# Substitutions in an antibody Fv against a DUF190 domain-containing protein

The starting design is an antibody Fv sitting across two helical stretches of a DUF190 domain-containing protein from the Terrabacteria group. Nothing here has been made or assayed; structures and outcomes alike are computed.

Target: MSDGLRLTAFVSDSDLWHHKPVYHEIVRRAQKAGLAGASAFRGIEGYGATGRIHTTRILSLADELPTIVIIVDTRAKIEAFLPQLDELIPGGLATLEPVEILHFSAARQRRAM

Starting design: VH: QVQLVQSGAEVKKPGSSVKVSCKASGGNFTDFFIHWVRQAPGQGLEWIGRIDNDNGVTNYNQKFKGRATITADKSTSTAYMELSSLRSEDTAVYYCAREKTDEPGLLRYWGQGTLVTVSS VL: QIQLTQSPSSLSASVGDRVTITCSASSSIILIYWYQQKPGKAPKAWIYYTSSLQSGVPSRFSGSGSGTDYTLTISSLQPEDFATYYCQQSRNGIYTFGGGTKVEIK

Backbone model:
């Protein structure tokens, strides 16, 4: 059991960083930084700072869909990553939430062996 | 062991360009950023820019944007910084430095420095 | 770009003195880094993530701060601590250095 942080970055699937999706660059930098994992999730409907709703239900609005990237790791590793995230989403939104990290044992698999 | 070895000192005339090299060894070249930092005689450190060795993307100090060009060659594990339209105030020691990707923000390893002298 | 202002620009102190160097940012930053540079040599990484000491840095050094105001402290100055110290930040992927603080031993 260890104290951790859940980092949630809010982007659009159309946000670009040097011609590539921002969510991809966040994941790539997290991997290189040795974070335990990073997952990008595409929303099916949402709105952001413009106030316009984007949705997969209507083809002409199925662009700029909300995307979130979630990273869970120790406080130290998350805090060390924040300067890179700040670079990738300048003026953007991210949240930090304290979490308790649980690691499930593989003991049943070891015994079966 | 990380090592950054820079090209030798240069004497340049105003209006010309200089290109300094920085050969990196130790670790995977594409796993880190290379920075260029200069120091004029008797002055402080001044950041010029950074390159991501993996994808070639650069960030520059606004002061040098348009004059500085930072590149990297993966096949030789070498980064370059070219500064154009040289002036006498560009006389400085130019350092390359490495940022480890798992210690973001830290310029942990430094080259020996390259003195560039701009005089007529 | 975020400006870092170091204070003082130079100081002179006796062996055994407590020395404090400040670094003030023009707007809020996340983490600060400190470098030691001796004459004729490249800078050395000294303190990272505001308060973590690099390997080989004596425990008399410490770093602290948050937001815009950061400090490097030497609890008991030693002759080998004669050097110039620089702070650095990296917000938005744009790096800036403070102007440096030259520490001289009386």
């Amino acid at each position: 059991m260890s104290d951790g942080l859940r980092l949630t970055a809010f982007v659009s699937d159309s946000d670009l960083w040097h011609h590539k999706p921002v969510y991809h660059e966040i994941v790539r930098r997290a991997q290189k930084a040795g974070l335990a994992g990073a997952s990008a999730f595409r929303g099916i409907e949402g709105y952001g700072a413009t106030g316009r709703i984007h949705t997969t239900r209507i083809l002409s609005l199925a662009d700029e869909l909300p995307t979130i990237v979630i990273i869970v790791d120790t406080r130290a590793k998350i805090e060390a990553f924040l300067p890179q995230l700040d670079e990738l989403i300048p003026g953007g939104l991210a949240t930090l939430e304290p979490v308790e990290i649980l690691h499930f044992s593989a003991a049943r698999q070891r015994r079966a062996m | 062991q990380v090592q950054l070895v820079q090209s030798g000192a240069e004497v340049k005339k105003p209006g010309s360009s200089v290109k300094v090299s920085c050969k990196a060894s130790g670790g995977n070249f594409t796993d880190f950023f290379i920075h260029w930092v200069r120091q004029a005689p008797g002055q402080g450190l001044e950041w010029i820019g950074r390159i991501d060795n993996d994808n070639g993307v650069t960030n520059y100090n606004q002061k040098f944007k348009g004059r500085a060009t930072i590149t990297a060659d993966k096949s030789t594990s070498t980064a370059y910084m070219e500064l154009s339209s040289l002036r006498s105030e560009d006389t400085a020691v130019y350092y390359c430095a490495r940022e480890k990707t798992d210690e973001p923000g830290l310029l942990r390893y430094w080259g020996q420095g390259t003195l560039v002298t701009v005089s007529s | 770009q975020i400006q870092l202002t170091q204070s003082p620009s130079s100081l002179s102190a006796s062996v055994g003195d407590r020395v404090t160097i400040t670094c003030s940012a023009s707007s809020s930053i996340i983490l600060i880094y400190w470098y030691q540079q001796k004459p004729g040599k490249a800078p050395k990484a000294w303190i990272y993530y505001t308060s973590s000491l690099q390997s080989g840095v004596p425990s008399r050094f410490s770093g602290s701060g948050s937001g815009t105001d950061y400090t490097l402290t030497i609890s008991s100055l030693q002759p080998e601590d004669f050097a110039t110290y620089y702070c650095q930040q990296s917000r938005n992927g744009i790096y800036t250095f403070g102007g440096g603080t030259k520490v001289e031993i009386k």

Numbering runs sequentially along each chain. Heavy-chain Asp31, Asp52 and Asp54 form salt bridges with a basic patch, target Arg28 and Lys32. On the other helix, target Asp86 pairs with light-chain Arg91 and target Glu87 with heavy-chain Arg50, while both chains pack around target Ala80 to Gln84.

## Trial 1: heavy-chain T101V

What T101V does to predicted binding is leave it about as is. Threonine hydrogen-bonds to the backbone of target Lys32. Similarly sized valine loses that bond but packs against both Lys32 and Ala33, perhaps an even trade. The starting design remains the running best.

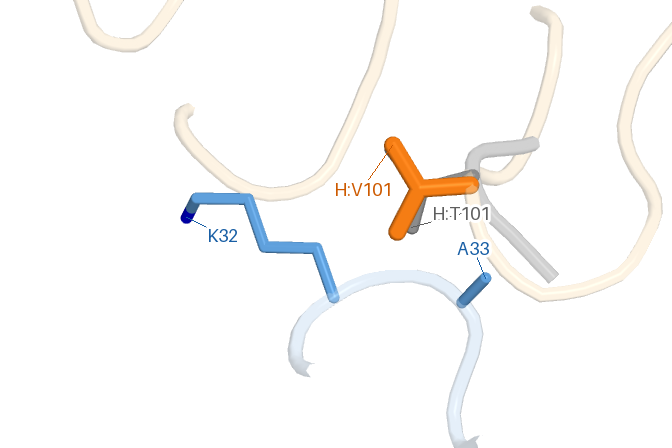
Heavy-chain T101V beside target Lys32 and Ala33, with the old side chain gray, the new orange and target residues blue. Only one of the repeated predictions is pictured each time, with dashes for its possible hydrogen bonds; the text counts only contacts that most of the models share.

## Trial 2: light-chain R91I

Here R91I keeps modelled binding roughly steady and is not retained. The salt bridge to target Asp86 gives way to packing on Pro83, and light-chain Leu31 picks up target Ala80. Nonpolar contact may offset the lost charge pair.

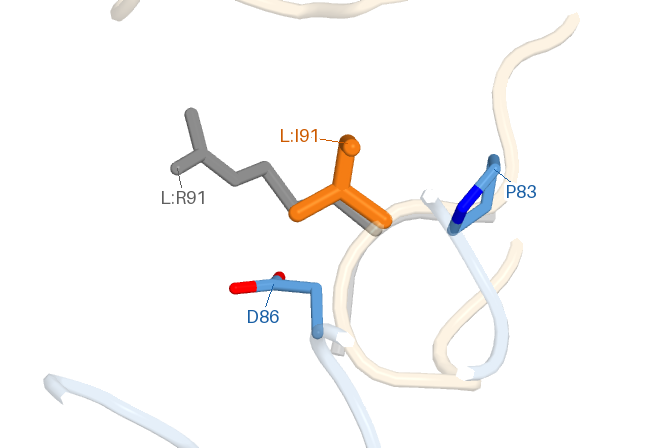
Light-chain R91I with target Pro83 and Asp86.

## Trial 3: heavy-chain P104W

When you put P104W into the binder, predicted affinity falls. Proline rests against target Ala80 and Gln84, whereas the tryptophan variant cannot be placed reliably. Extra bulk or lost loop rigidity could be responsible. Proline stays.

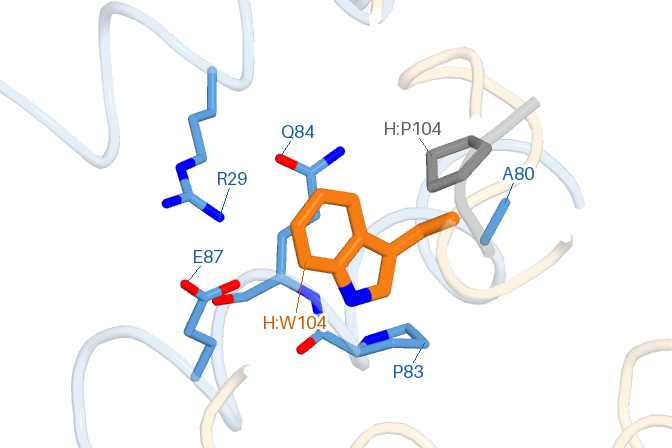
Heavy-chain P104W near target Ala80, Pro83 and Gln84.

## Trial 4: heavy-chain F33W and light-chain G93L

F33W with G93L on this target: probable impairment, and a large one. Originally, heavy-chain Phe33 lies against target Arg29 and light-chain Gly93 grazes target Glu87. Both residues grow, so crowding is plausible, but the variant's pose is uncertain and neither substitution can be singled out. Both are dropped.

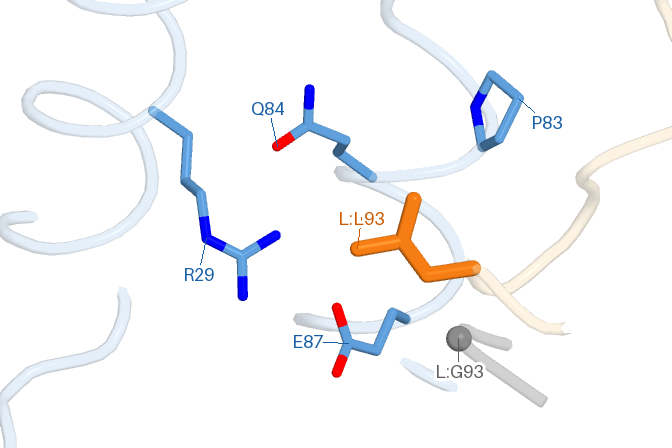
Light-chain G93L with target Arg29, Pro83, Gln84 and Glu87.

## Trial 5: heavy-chain D52N

All told, the D52N variant is predicted to bind far more weakly. Aspartate forms a salt bridge with target Arg28, despite sitting near the like-charged Glu25. The variant has no dependable pose, but asparagine keeps the shape and removes the charge, suggesting that the charge matters. Aspartate stays.

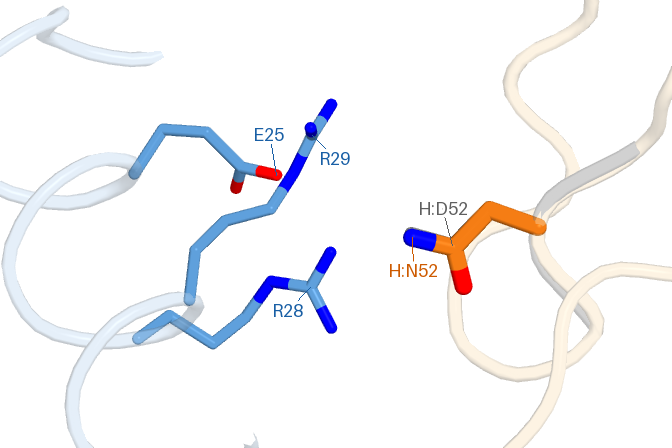
Heavy-chain D52N laid onto the earlier design's pose, with target Glu25, Arg28 and Arg29.

## Trial 6: heavy-chain T101F

What T101F does, basically, is boost predicted binding sharply. The hydrogen bond to the backbone of target Lys32 goes, and the ring lies against both Arg29 and Lys32. These basic residues have long hydrocarbon stems, which phenylalanine probably covers better than threonine or valine can. This becomes the running best.

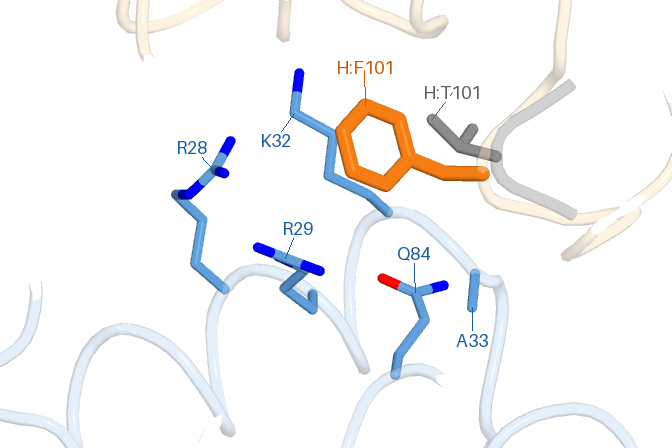
Heavy-chain T101F among target Arg29, Lys32 and their neighbors.

## Trial 7: heavy-chain D52W and D54Y

What D52W and D54Y do to computed binding is weaken it severely. Both aspartates pair with target Arg28, and heavy-chain Asp54 also pairs with target Lys32. No trustworthy pose emerges, but neutral aromatics cannot supply those salt bridges, which probably contributes. Neither is kept.

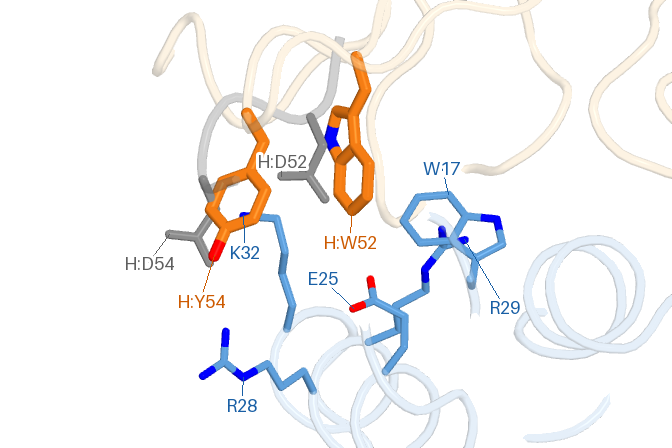
Heavy-chain D52W and D54Y near target Glu25, Arg28 and Lys32.

## Trial 8: heavy-chain D102T and light-chain N92R

Here D102T and N92R together raise predicted binding. Heavy-chain residue 102 touches target Ala33 either way. In the running best, light-chain Asn92 only skims the target, whereas arginine makes a backbone hydrogen bond to target Asp86, packs against Pro90 and hydrogen-bonds to that proline's backbone. Its reach may help, though neither substitution is tested alone. Both carry forward.

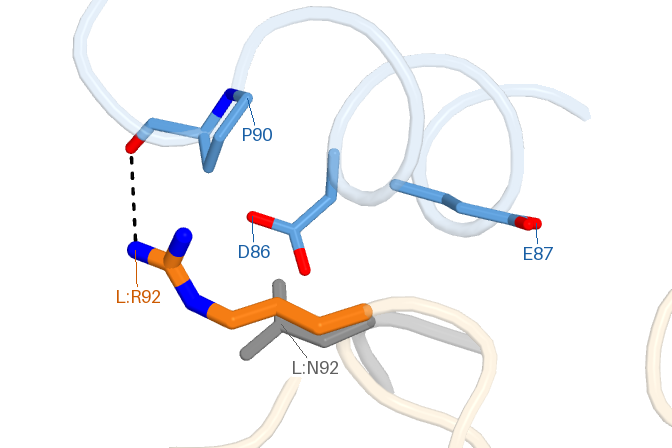
Light-chain N92R with target Asp86, Glu87 and Pro90.

## Trial 9: heavy-chain R50W

When you put R50W into the binder, expected affinity drops. Arginine forms a salt bridge with target Glu87, although it lies near target Arg29. Tryptophan merely leans on Glu87, and heavy-chain Asn59 loses its hydrogen bond to that glutamate. These losses apparently outweigh any relief from repulsion, so arginine stays.

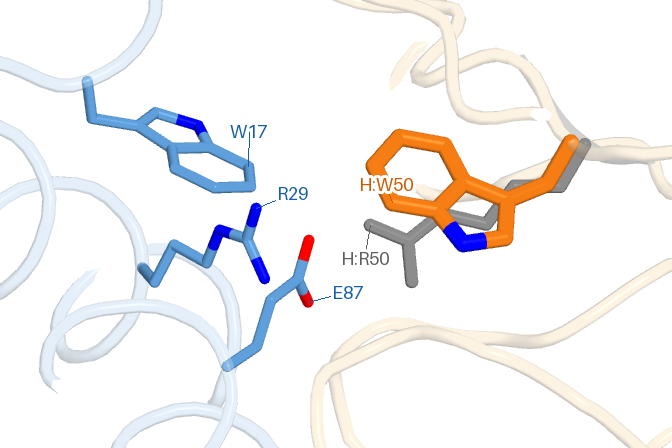
Heavy-chain R50W with target Trp17, Arg29 and Glu87.

## Trial 10: heavy-chain F101E

For F101E, the prediction is probable impairment. An acid looks reasonable beside a basic patch, but glutamate forms no salt bridge, keeping the packing on target Lys32 and losing Arg29. Coverage seems to matter more than charge here. Phenylalanine stays.

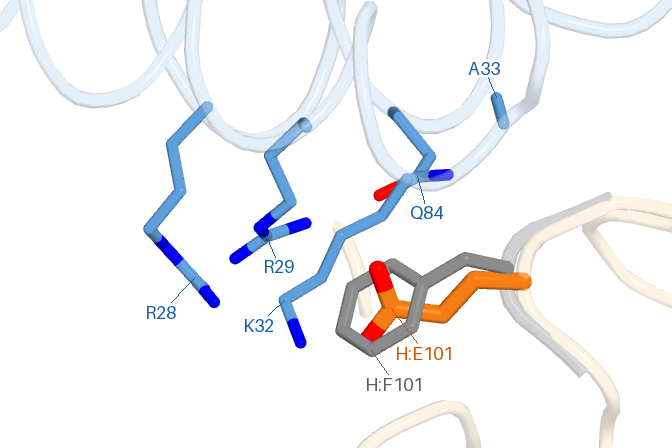
Heavy-chain F101E among target Arg29, Lys32 and their neighbors.

## Trial 11: heavy-chain E103P

All told, the E103P variant is modelled to bind much the same and is not adopted. Neither residue contacts the target consistently. Elsewhere, heavy-chain Phe101 gains contacts with target Ala33 and Gln84, and light-chain Arg92 another with target Asp86, while light-chain Ile30 loses target Leu82 and Pro83. These shifts may cancel.

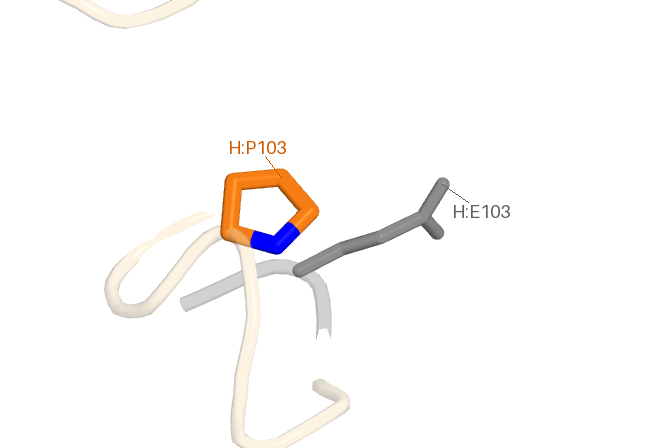
Heavy-chain E103P, with no target residue close enough to draw.

## Trial 12: heavy-chain T30D and light-chain G93H

What T30D and G93H do, basically, is reduce predicted binding. Heavy-chain residue 30 keeps its backbone hydrogen bond to target Lys32. Histidine presses on target Trp17 and Glu87, where glycine hardly made contact. Among other shifts, heavy-chain Asn59 switches from target Glu87 to His18, and light-chain Ile30 loses packing. The added bulk may be disruptive, but its effect is not isolated. Both are dropped.

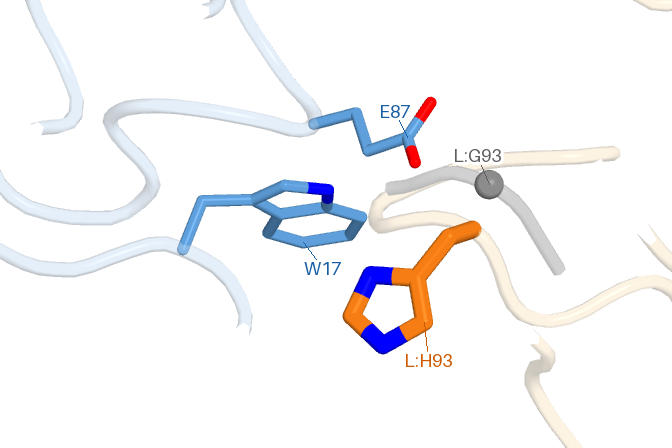
Light-chain G93H with target Trp17 and Glu87.

## Trial 13: light-chain G93R

What G93R does to modelled binding is weaken it greatly. Arginine also reaches target Trp17 and Glu87, without forming a salt bridge. Heavy-chain Phe101 gains a backbone hydrogen bond to target Gln84, but heavy-chain Asn59 again loses target Glu87, and light-chain Ile30 loses target Leu82. Together with the leucine and histidine variants, this suggests little room for a large side chain. Glycine stays.

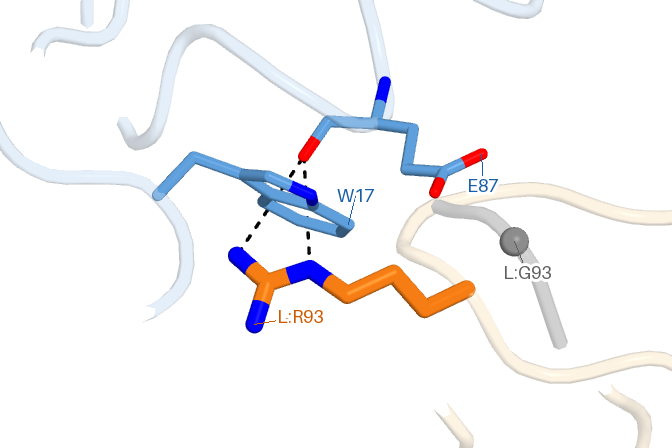
Light-chain G93R with target Trp17 and Glu87.

## Trial 14: heavy-chain D54N and light-chain S90G

Here D54N and S90G lower computed binding. The heavy-chain asparagine gives up salt bridges to target Arg28 and Lys32 and only brushes Arg28. The light-chain glycine loses a faint contact with target Pro83, and heavy-chain Pro104 comes off target Gln84. Lost charge is a plausible cause, though either substitution could contribute. Neither is kept.

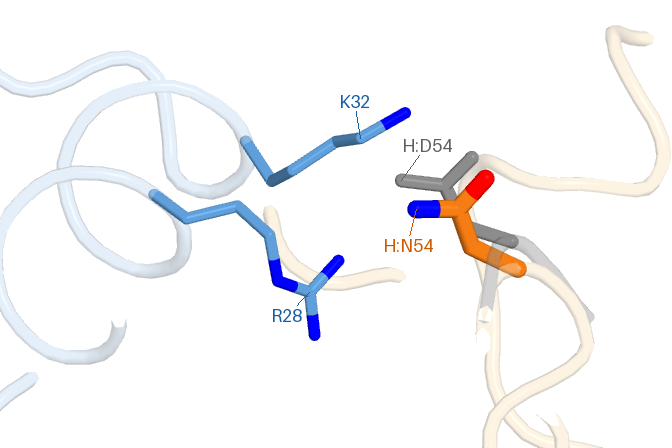
Heavy-chain D54N with target Arg28 and Lys32.

## Trial 15: heavy-chain R50F

When you put R50F into the binder, predicted affinity declines. Phenylalanine scarcely reaches target Trp17 and Glu87, and the glutamate loses both its salt bridge and its hydrogen bond from heavy-chain Asn59. Light-chain Ile30 also loses packing. New heavy-chain contacts with target His18 and Arg29 apparently cannot compensate, so arginine stays.

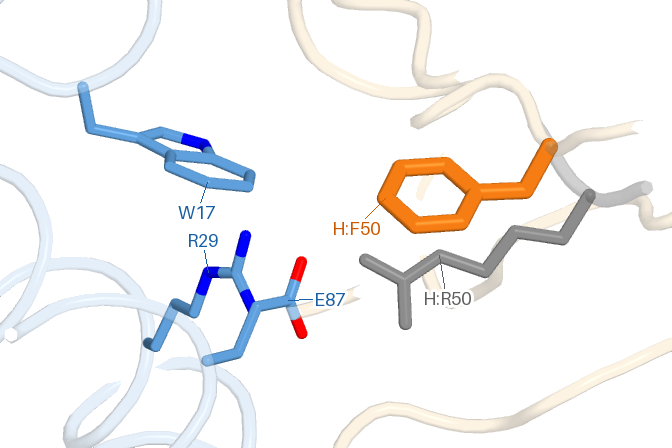
Heavy-chain R50F with target Trp17, Arg29 and Glu87.

## Trial 16: light-chain L31F

L31F on this target: probable improvement, as modelled. Leucine packs only against target Pro83, while phenylalanine spans Glu79, Ala80 and Pro83. The broader ring likely buries more of this helix face. It joins the running best.

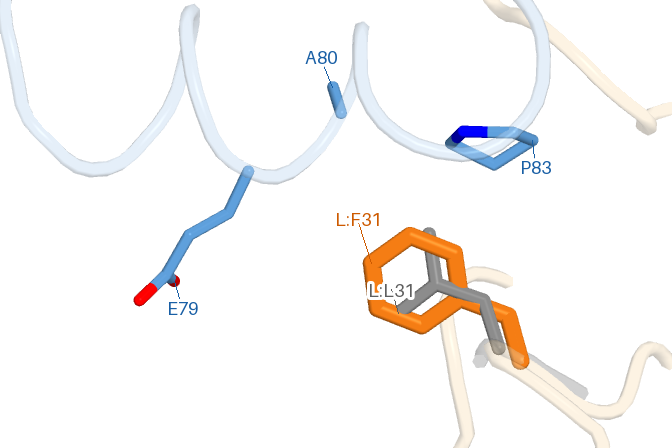
Light-chain L31F with target Glu79, Ala80 and Pro83.

## Trial 17: light-chain S90V

All told, the S90V variant is predicted to bind more strongly and carries forward. Serine and valine both just graze target Pro83, so the contacts do not explain the gain.

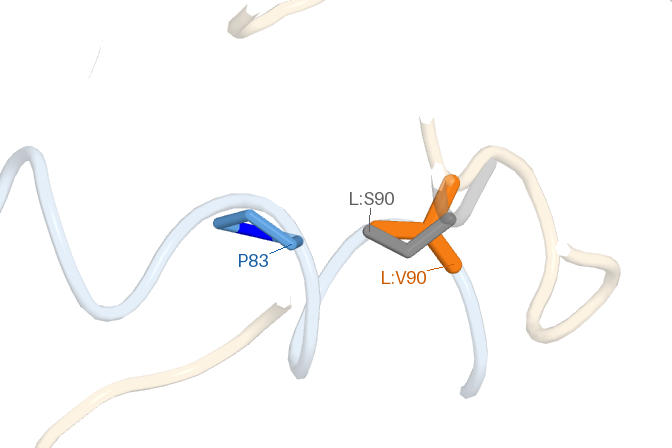
Light-chain S90V beside target Pro83.

## Trial 18: light-chain Y49F

What Y49F does, basically, is leave expected binding about where it was. Either ring sits against target Ala80, suggesting the hydroxyl is dispensable. Heavy-chain Pro104 gains contact with target Pro83 without evident benefit. Tyrosine stays.

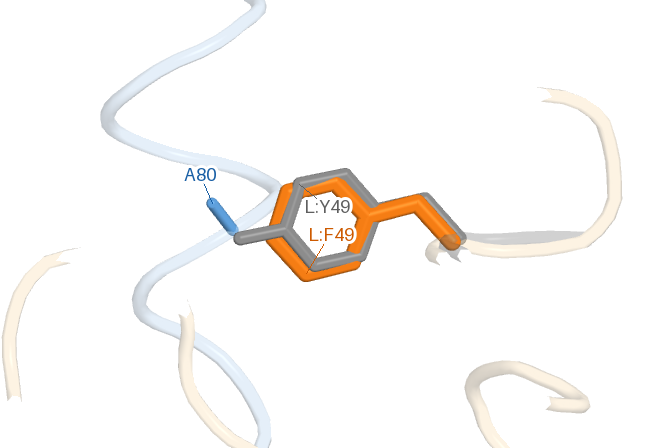
Light-chain Y49F beside target Ala80.

## The overall best design

The best design comes from trial 17 and carries heavy-chain T101F and D102T with light-chain L31F, S90V and N92R. It is predicted to bind far better than the start, with a confidently modelled interface.

Final design: VH: QVQLVQSGAEVKKPGSSVKVSCKASGGNFTDFFIHWVRQAPGQGLEWIGRIDNDNGVTNYNQKFKGRATITADKSTSTAYMELSSLRSEDTAVYYCAREKFTEPGLLRYWGQGTLVTVSS VL: QIQLTQSPSSLSASVGDRVTITCSASSSIIFIYWYQQKPGKAPKAWIYYTSSLQSGVPSRFSGSGSGTDYTLTISSLQPEDFATYYCQQVRRGIYTFGGGTKVEIK

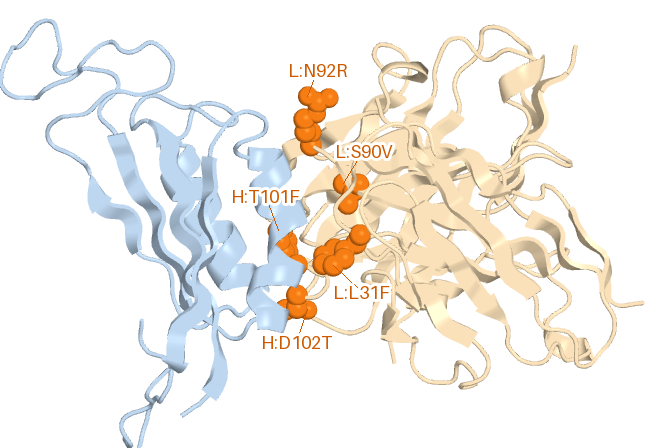
The final complex, with the target pale blue, the binder pale orange and side chains that differ from the start as orange spheres.

## What this target wants

At the basic helix, the predictions favor aspartates at heavy-chain 52 and 54 facing target Arg28 and Lys32, plus phenylalanine at heavy-chain 101 across target Arg29 and Lys32.

At the other helix, they favor heavy-chain Arg50 and Asn59 holding target Glu87, compact proline at heavy-chain 104, and an aromatic ring at light-chain 31. Light-chain Val90 is also favored, as is light-chain Arg92 together with heavy-chain Thr102.

They argue against neutralizing those aspartates, putting aromatics at heavy-chain 50, glutamate at heavy-chain 101 or tryptophan at heavy-chain 104, and adding bulk at light-chain Gly93. Added rings fare best where they extend existing packing and leave the heavy-chain salt bridges intact.